# Substitutions in a minibinder against HscB

The target is the co-chaperone protein HscB from Xenorhabdus nematophila.

Target sequence: MDYFTLFGLPARYALDRELLATRYQELQRQFHPDRFANQPEREKTLALQQATTINTGYQTLKHPLKRAEYMLSQQGFDLSNEQHTMQDTAFLMQQLELREELDAIEHSSDTEAVLSGFSSRLNKMIKTRREQMEQQLDAAEWLIAADTVRKLRFLDKLQQQVEQLEERLLGDF

Starting minibinder: SVPEVIQKLKEAFNVWYRLINIEDRLDDIESNAKDIGPGAEGTLEAVAEAKEKLNKLWEIVEEEKRILREELKRERAAQ

In silico complex, binder last:
Amino acid sequence: MDYFTLFGLPARYALDRELLATRYQELQRQFHPDRFANQPEREKTLALQQATTINTGYQTLKHPLKRAEYMLSQQGFDLSNEQHTMQDTAFLMQQLELREELDAIEHSSDTEAVLSGFSSRLNKMIKTRREQMEQQLDAAEWLIAADTVRKLRFLDKLQQQVEQLEERLLGDF
Amino acid sequence: SVPEVIQKLKEAFNVWYRLINIEDRLDDIESNAKDIGPGAEGTLEAVAEAKEKLNKLWEIVEEEKRILREELKRERAAQ
């Protein structure tokens, strides 16, 4: 049973996030291990397995990129496949330039403002590629969508590094 | 050479991608441990320790990418 079926949702990228959350809460109440505390060990183990599946499915479908990776995996594209090296040299050079720019920000005279501008620009880049990914998934262009998702994984990690720097700068104050 | 440095950069980015995969698995474990609640403190502590070690690997790969980027600049300037 796939995650879309588990939550009673259409198997497509666009989904109702509030409906997903409602279905998750309903399943969580039915299968949470606490409800089986007085049951035989076999039933407690089955409840734990089901609760894990429900939580994993929710975290997968709730997250835009994980949802896309899941849909691609159903089509035979494993985005965790480490043998597939990124071949888009222009994209990799862009990543290096972004990282160099990020490294220089800590030494700038107006660090918070420069970092905020960098973060906003990076978020726009992510949004643009996410929209491309959604269109590619809707058009069943799986190979192209898989490439876009791989690039988004790199950009998402860079954005996490930006957020970590923002926290350090605020925490120092 | 430029092609050799670019190939090394692609390999470094592949290692970076592997670290993303590892972090995703740690996030999954953390999420399930938090959902269980009481009794999962040891698991959450172990995940936090693993994430600290992963952060050190991130730093190593970032430094390697920086060194290769500077090497690429030198190779292109020599053309």

Every structure and every change in binding described here is computed from a model of the interface, and none is measured.

## W16I, Y17M and I20D

Do W16I, Y17M and I20D, all in the binder's first helix, leave binding unchanged? No, predicted binding falls far below that of the starting design, our baseline. The original residues lie against the target's L79, R153, F154 and K157, with binder Y17 also hydrogen bonding to R153 and the L79 backbone. The mutant cannot be placed reliably on the target. Removing two rings and adding a charge may spoil this patch, but we cannot blame any one substitution.

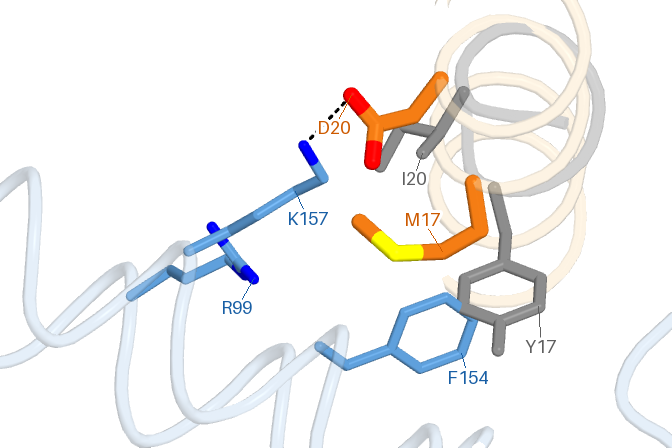
Y17M and I20D near target R99, F154 and K157, with the old binder laid onto the new pose; old side chains are gray, new ones orange and target residues blue. Dashes in these pictures mark polar contacts in a single prediction; the discussion ignores those that don't recur across predictions.

## D35V

Does D35V weaken or strengthen the binder's grip? It strengthens the predicted grip. Near the end of the first helix, aspartate hydrogen bonds to target Q28 and, through its own backbone, to target H32. Valine gives up those bonds, keeps the contact with target N55 and adds one with A51, which suggests that this spot suits a nonpolar side chain. D35V joins the baseline.

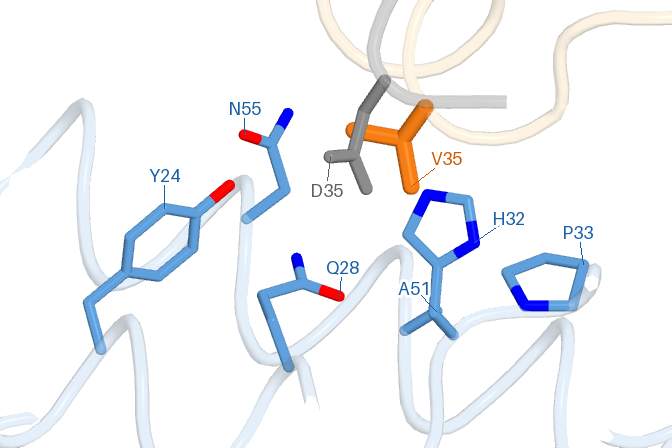
D35V among target Q28, H32, A51 and N55.

## E62D

Would E62D bind any differently from the baseline? No, essentially no differently in the prediction. On the second helix, the shorter acid keeps both the salt bridge to target R99 and the hydrogen bond to Q161, so either length appears to serve. The baseline keeps E62.

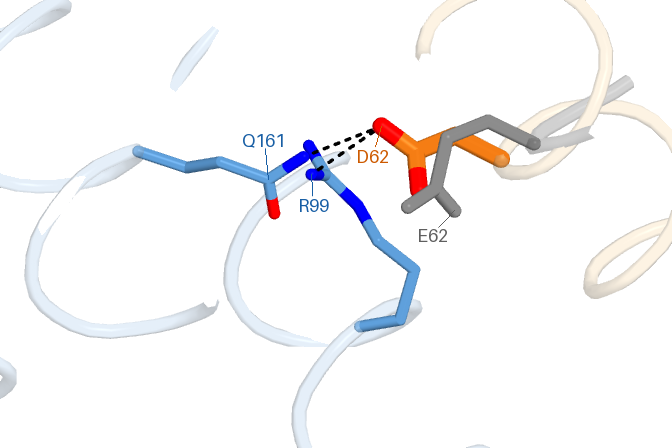
E62D beside target R99 and Q161.

## K10N, N32H and R69E

Is binding unchanged by K10N, N32H and R69E? No, computed binding drops sharply, and the mutant is set aside. In the first helix, position 10 loses its hydrogen bond to target Q87, and position 32 loses its bond to N55. In the second, R69E replaces a salt bridge to target E100 with two neighboring negative charges. Repulsion is a plausible cost, though it is not isolated here.

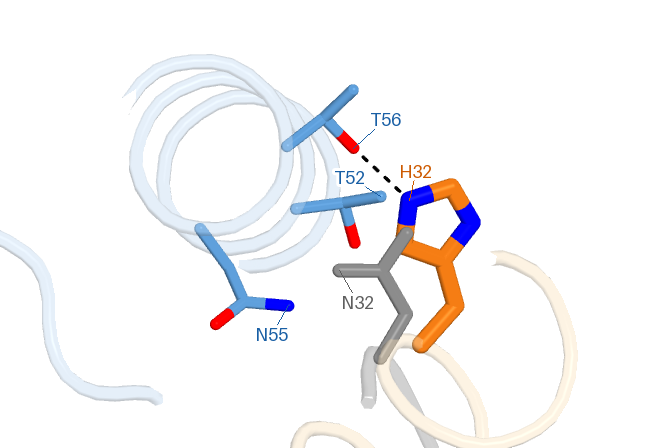
N32H with target T52, N55 and T56.

## R18E

Does R18E loosen or tighten the hold? Neither, the modelled hold is about the same, and R18 stays. This first-helix arginine forms a salt bridge with target E82, whereas glutamate only grazes S80. Apparently that bridge contributes little.

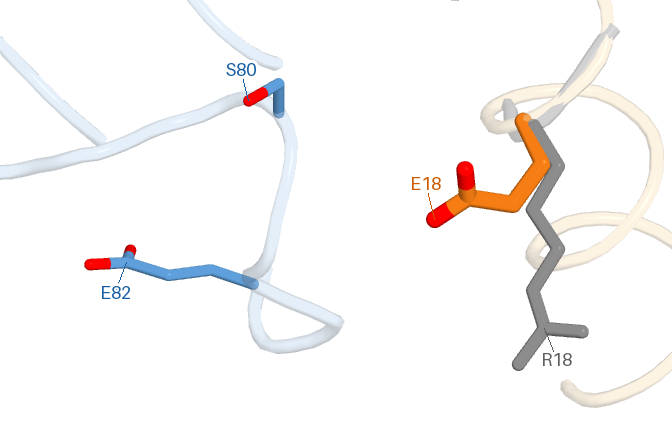
R18E near target S80 and E82.

## F13S

Would F13S make a difference to binding? Yes, it is predicted to bind slightly more weakly, so F13 remains. From the first helix, the ring rests against target L92, Q95, L96 and F154, a mostly hydrophobic surface. Serine offers only a hydrogen bond to Q95, which probably falls short of replacing that packing.

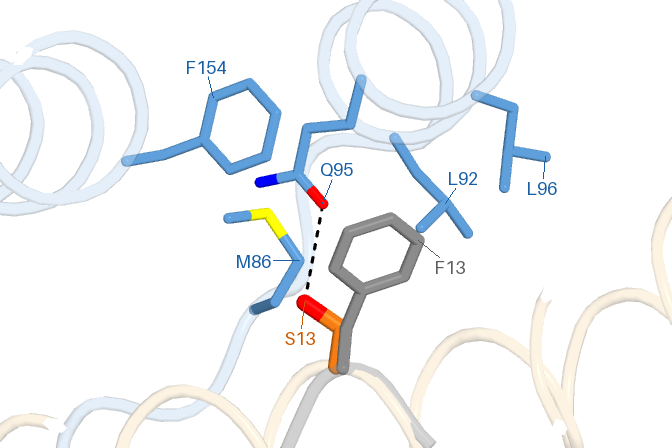
F13S facing target L92, Q95, L96 and F154.

## V35R

Does V35R leave binding where it is? No, predicted binding goes down. Arginine still touches target A51 and N55 and even adds a hydrogen bond to T52, although binder N32 loses its packing there. Both an acid and a base trail valine, so the cost may lie in partly burying a charge. Valine stays.

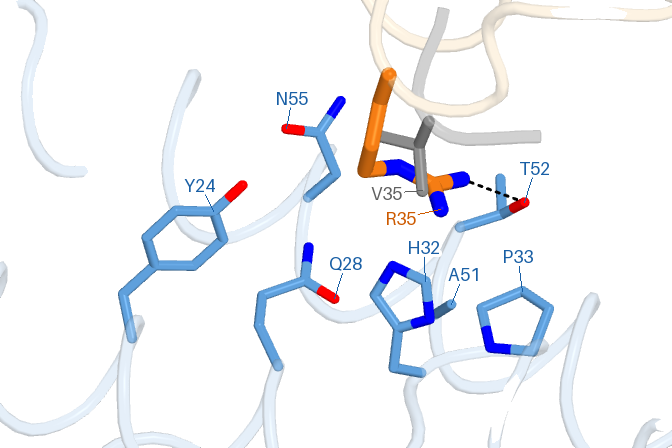
V35R among target A51, T52 and N55.

## N14Y, Y17K and R69F

Do N14Y, Y17K and R69F weaken or strengthen the grip? They greatly weaken it in the model, and none is kept. Binder N14 only brushes the target, but Y17 sits against target L79, R150, R153 and F154, and binder R69 pairs with target E100. Lysine may be unwelcome beside two arginines, and phenylalanine cannot form a salt bridge. With no trustworthy placement for the mutant, both explanations remain guesses.

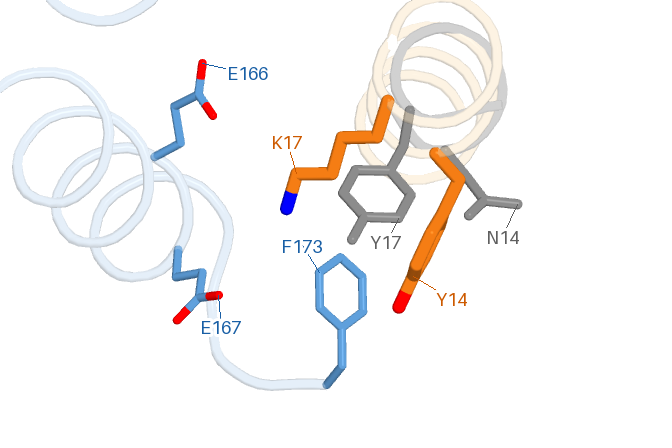
Y17K and N14Y near target E166, E167 and F173, with the old binder laid onto the new pose.

## Y17W, R18Q and W58F

Would Y17W, R18Q and W58F change how well the binder holds? No, predicted binding is about level, and the baseline stands. Tryptophan preserves the tyrosine's packing and its hydrogen bond to the target's L79 backbone. Glutamine bonds to the backbone of target E82, and phenylalanine, on the second helix, still meets target K157. Each ring seems a fair substitute for the one it replaces.

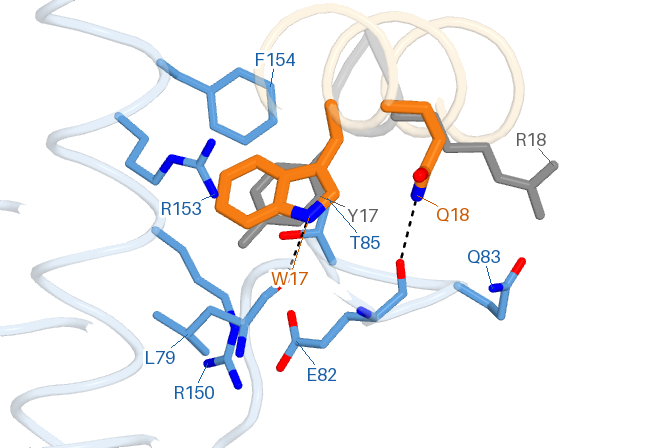
Y17W and R18Q with target L79, E82, R150, R153 and F154.

## I36M

Does I36M leave binding unchanged? Yes, as far as the computation can tell. At the end of the first helix, both hydrophobic side chains lean on target L48, and methionine's greater length brings no evident advantage. I36 is retained.

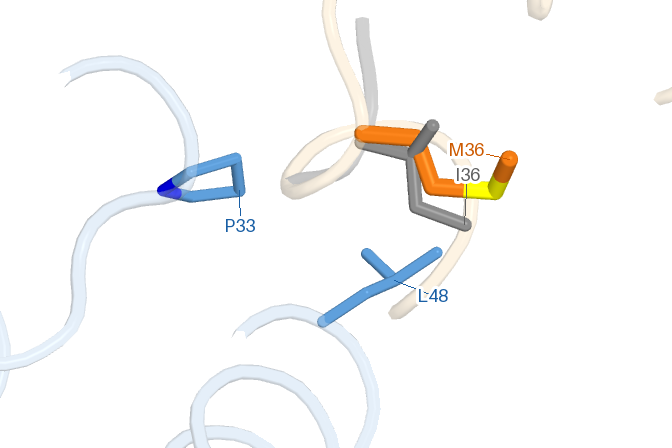
I36M beside target P33 and L48.

## W16Y

Is the grip weaker or stronger with W16Y? It is predicted to be slightly stronger. Tyrosine lies against target F154 and K157, as tryptophan does, and adds a hydrogen bond to Q161. Gaining a polar partner while keeping the packing may explain the small benefit. W16Y joins D35V in the baseline.

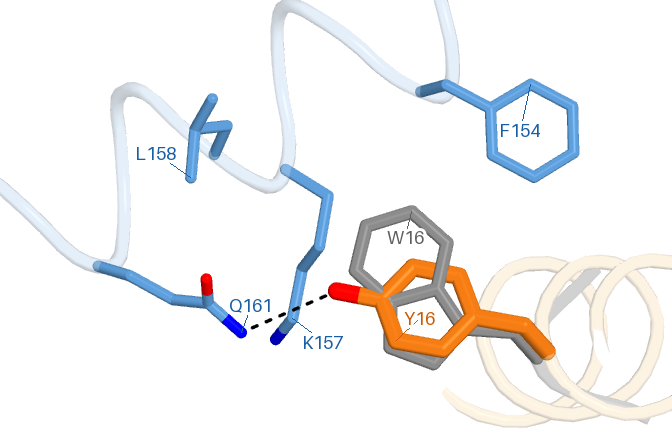
W16Y with target F154, K157 and Q161.

## Y16T, E23D and S31Q

Would a mutant with Y16T, E23D and S31Q bind differently? No, its modelled binding is much the same, and it is not carried forward. Along the first helix, threonine touches only target F154, aspartate preserves the salt bridge to K157, and glutamine loses serine's hydrogen bond to N55. The contacts do not explain why these losses cost so little, though binder R69 gains a bridge to target E97.

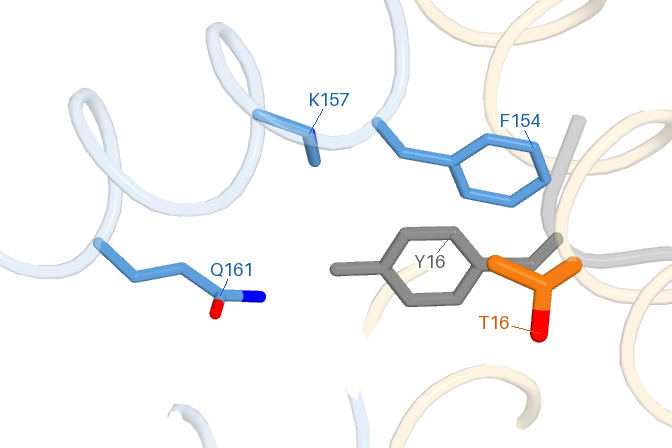
Y16T near target F154, K157 and Q161.

## R18Q, P38E and K65F

Does binding stay level with R18Q, P38E and K65F? Yes, predicted binding holds about steady, and the baseline is unchanged. Glutamine again trades the salt bridge with target E82 for a bond to its backbone. Position 38, in a loop, makes no lasting contact either way. On the second helix, phenylalanine extends the lysine's packing on target L96 to R99, while binder Y16 loses its bond to target Q161.

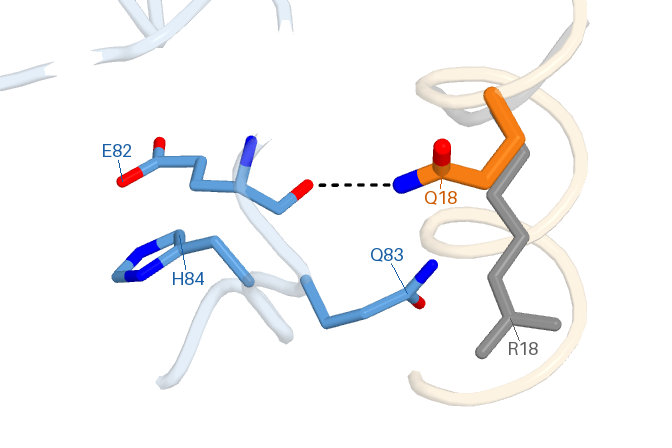
R18Q beside target E82, Q83 and H84.

## Y17E, S31T and W58Q

Do Y17E, S31T and W58Q loosen or tighten the hold? Neither, according to the model, and none is adopted. Glutamate loses contact with target L79 but still touches F154 and forms a salt bridge with R150, which may compensate for the missing ring. Threonine exchanges a bond to target N55 for packing against Q59, and glutamine scarcely reaches K157.

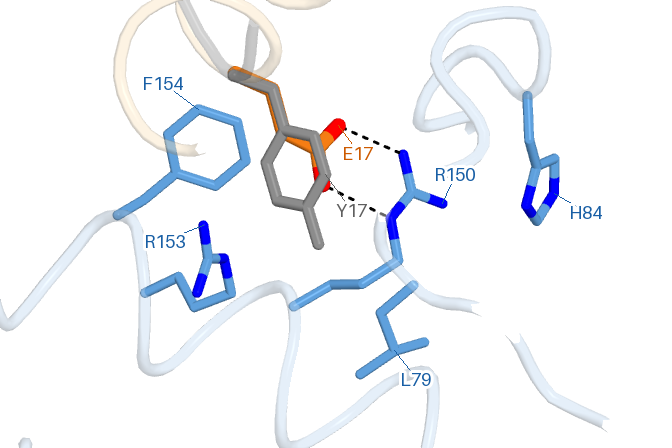
Y17E among target L79, R150, R153 and F154.

## K10N, R18N and I20Q

Would K10N, R18N and I20Q alter binding? Yes, this mutant is expected to bind more weakly, and it is dropped. Position 10 shifts from target Q87 to T85, and position 18 from E82 to Q83. At position 20, glutamine bonds to the target's R153 backbone but loses isoleucine's packing against F154 and K157. Both mutants with a polar residue here fare worse, hinting at a hydrophobic preference, although each carries other substitutions.

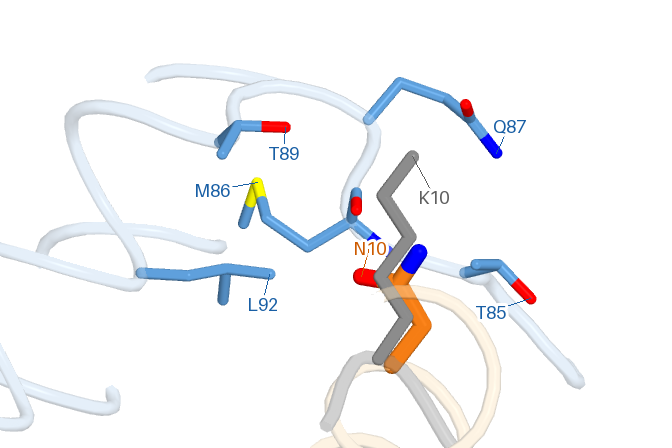
K10N near target T85, Q87 and L92.

## L72F

Does L72F leave binding unchanged? Yes, computed binding is essentially the same. Late in the second helix, leucine and phenylalanine both rest on target M93, and the larger ring finds no additional partner. L72 stays.

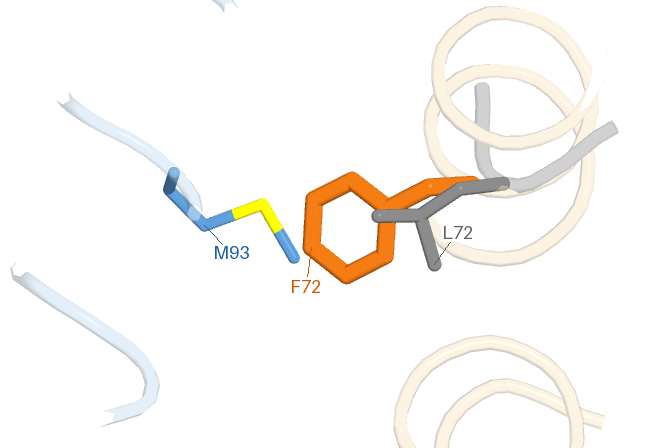
L72F against target M93.

## K10H

Does K10H weaken or strengthen the grip? Neither, the predicted grip hardly moves, and K10 remains. Histidine replaces the hydrogen bond to target Q87 with bonds to T89 and the M86 backbone, and also reaches L92. Meanwhile binder Y17 and R18 lose contacts, which may offset the local gains.

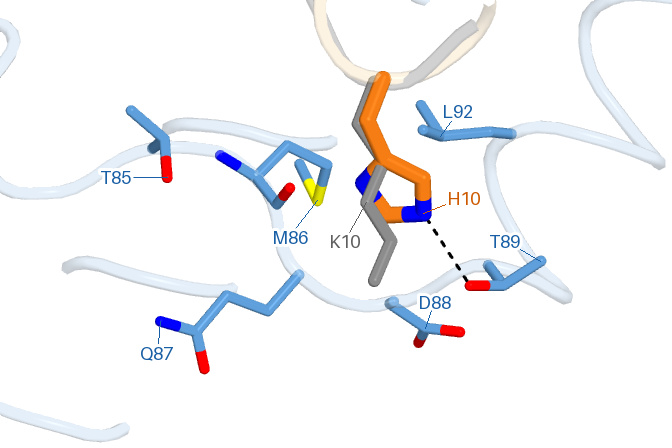
K10H among target M86, Q87, T89 and L92.

## V35F

Would V35F bind any differently from the baseline? No, not appreciably in the model, so valine is kept. Phenylalanine covers target A51 and N55 and extends to Q28. Across the variants at position 35, nonpolar character seems to matter more than size.

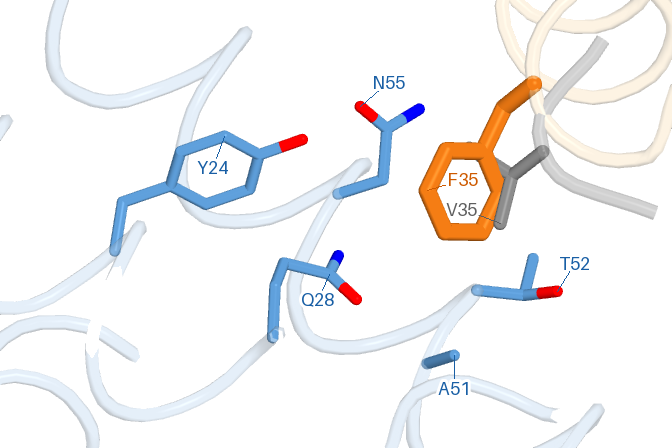
V35F with target Q28, A51 and N55.

## D28M, W58F and K65F

Do D28M, W58F and K65F leave binding unchanged? No, predicted binding goes up, and all three enter the baseline. On the first helix, methionine gives up aspartate's salt bridge with target K66 to lie against T56 and Q59. On the second, F58 keeps the contact with target K157, and F65 spans target L96 and R99. Binder R66 and R69 also gain salt bridges to target D103.

W58F and K65F each appear in an earlier mutant with no net effect, which makes D28M a tempting explanation. Their companions differ, however, so the credit belongs to the combination.

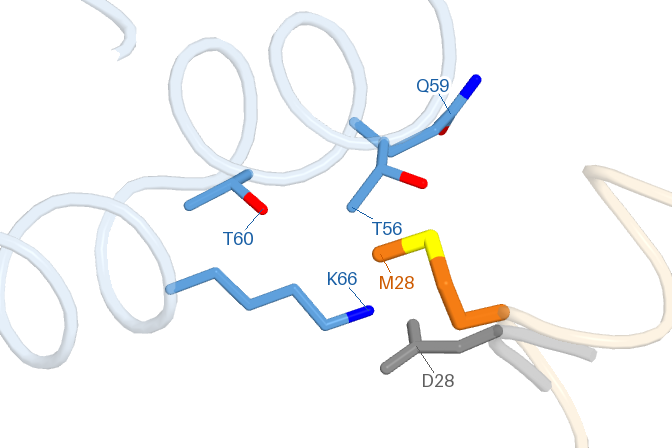
D28M beside target T56, Q59, T60 and K66.

## D35V, W16Y, D28M, W58F and K65F together

The best design overall carries these five substitutions and is predicted to bind far better than the start, with a confidently modelled interface.

Final sequence: SVPEVIQKLKEAFNVYYRLINIEDRLDMIESNAKVIGPGAEGTLEAVAEAKEKLNKLFEIVEEEFRILREELKRERAAQ

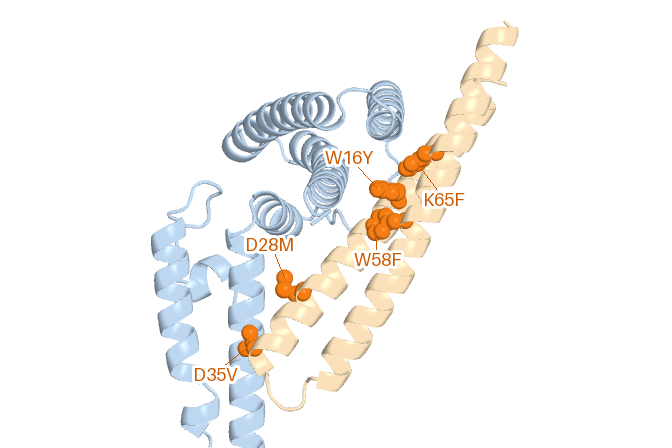
The whole final complex, with the target pale blue, the binder pale orange and the side chains that differ from the start as orange spheres.

What, then, does HscB want from a binder? The predictions favor a first helix that brings F13, Y16, Y17 and I20 to the surface around target L92, R153, F154 and K157. Phenylalanine has a slight edge over serine at 13, as tyrosine does over tryptophan at 16. Combined substitutions suggest keeping position 20 hydrophobic, while position 17, next to two target arginines, accepts either an aromatic ring or glutamate.

Farther along that helix, the clearest preference is for a nonpolar residue at 35, facing target A51 and N55. The model also favors methionine at 28 together with phenylalanines at 58 and 65. On the second helix, the best design pairs an acid at 62 with target R99, and arginine at 69 with target E100 and D103. Positions 10, 18, 36 and 72 tolerate the single substitutions tried, without gaining from them.

The predictions argue against a charge at 35 and, mildly, against losing the ring at 13. With less certainty, since these occur only in combinations, they also disfavor asparagine at 10, lysine at 17, a polar residue at 20 and the loss of arginine at 69.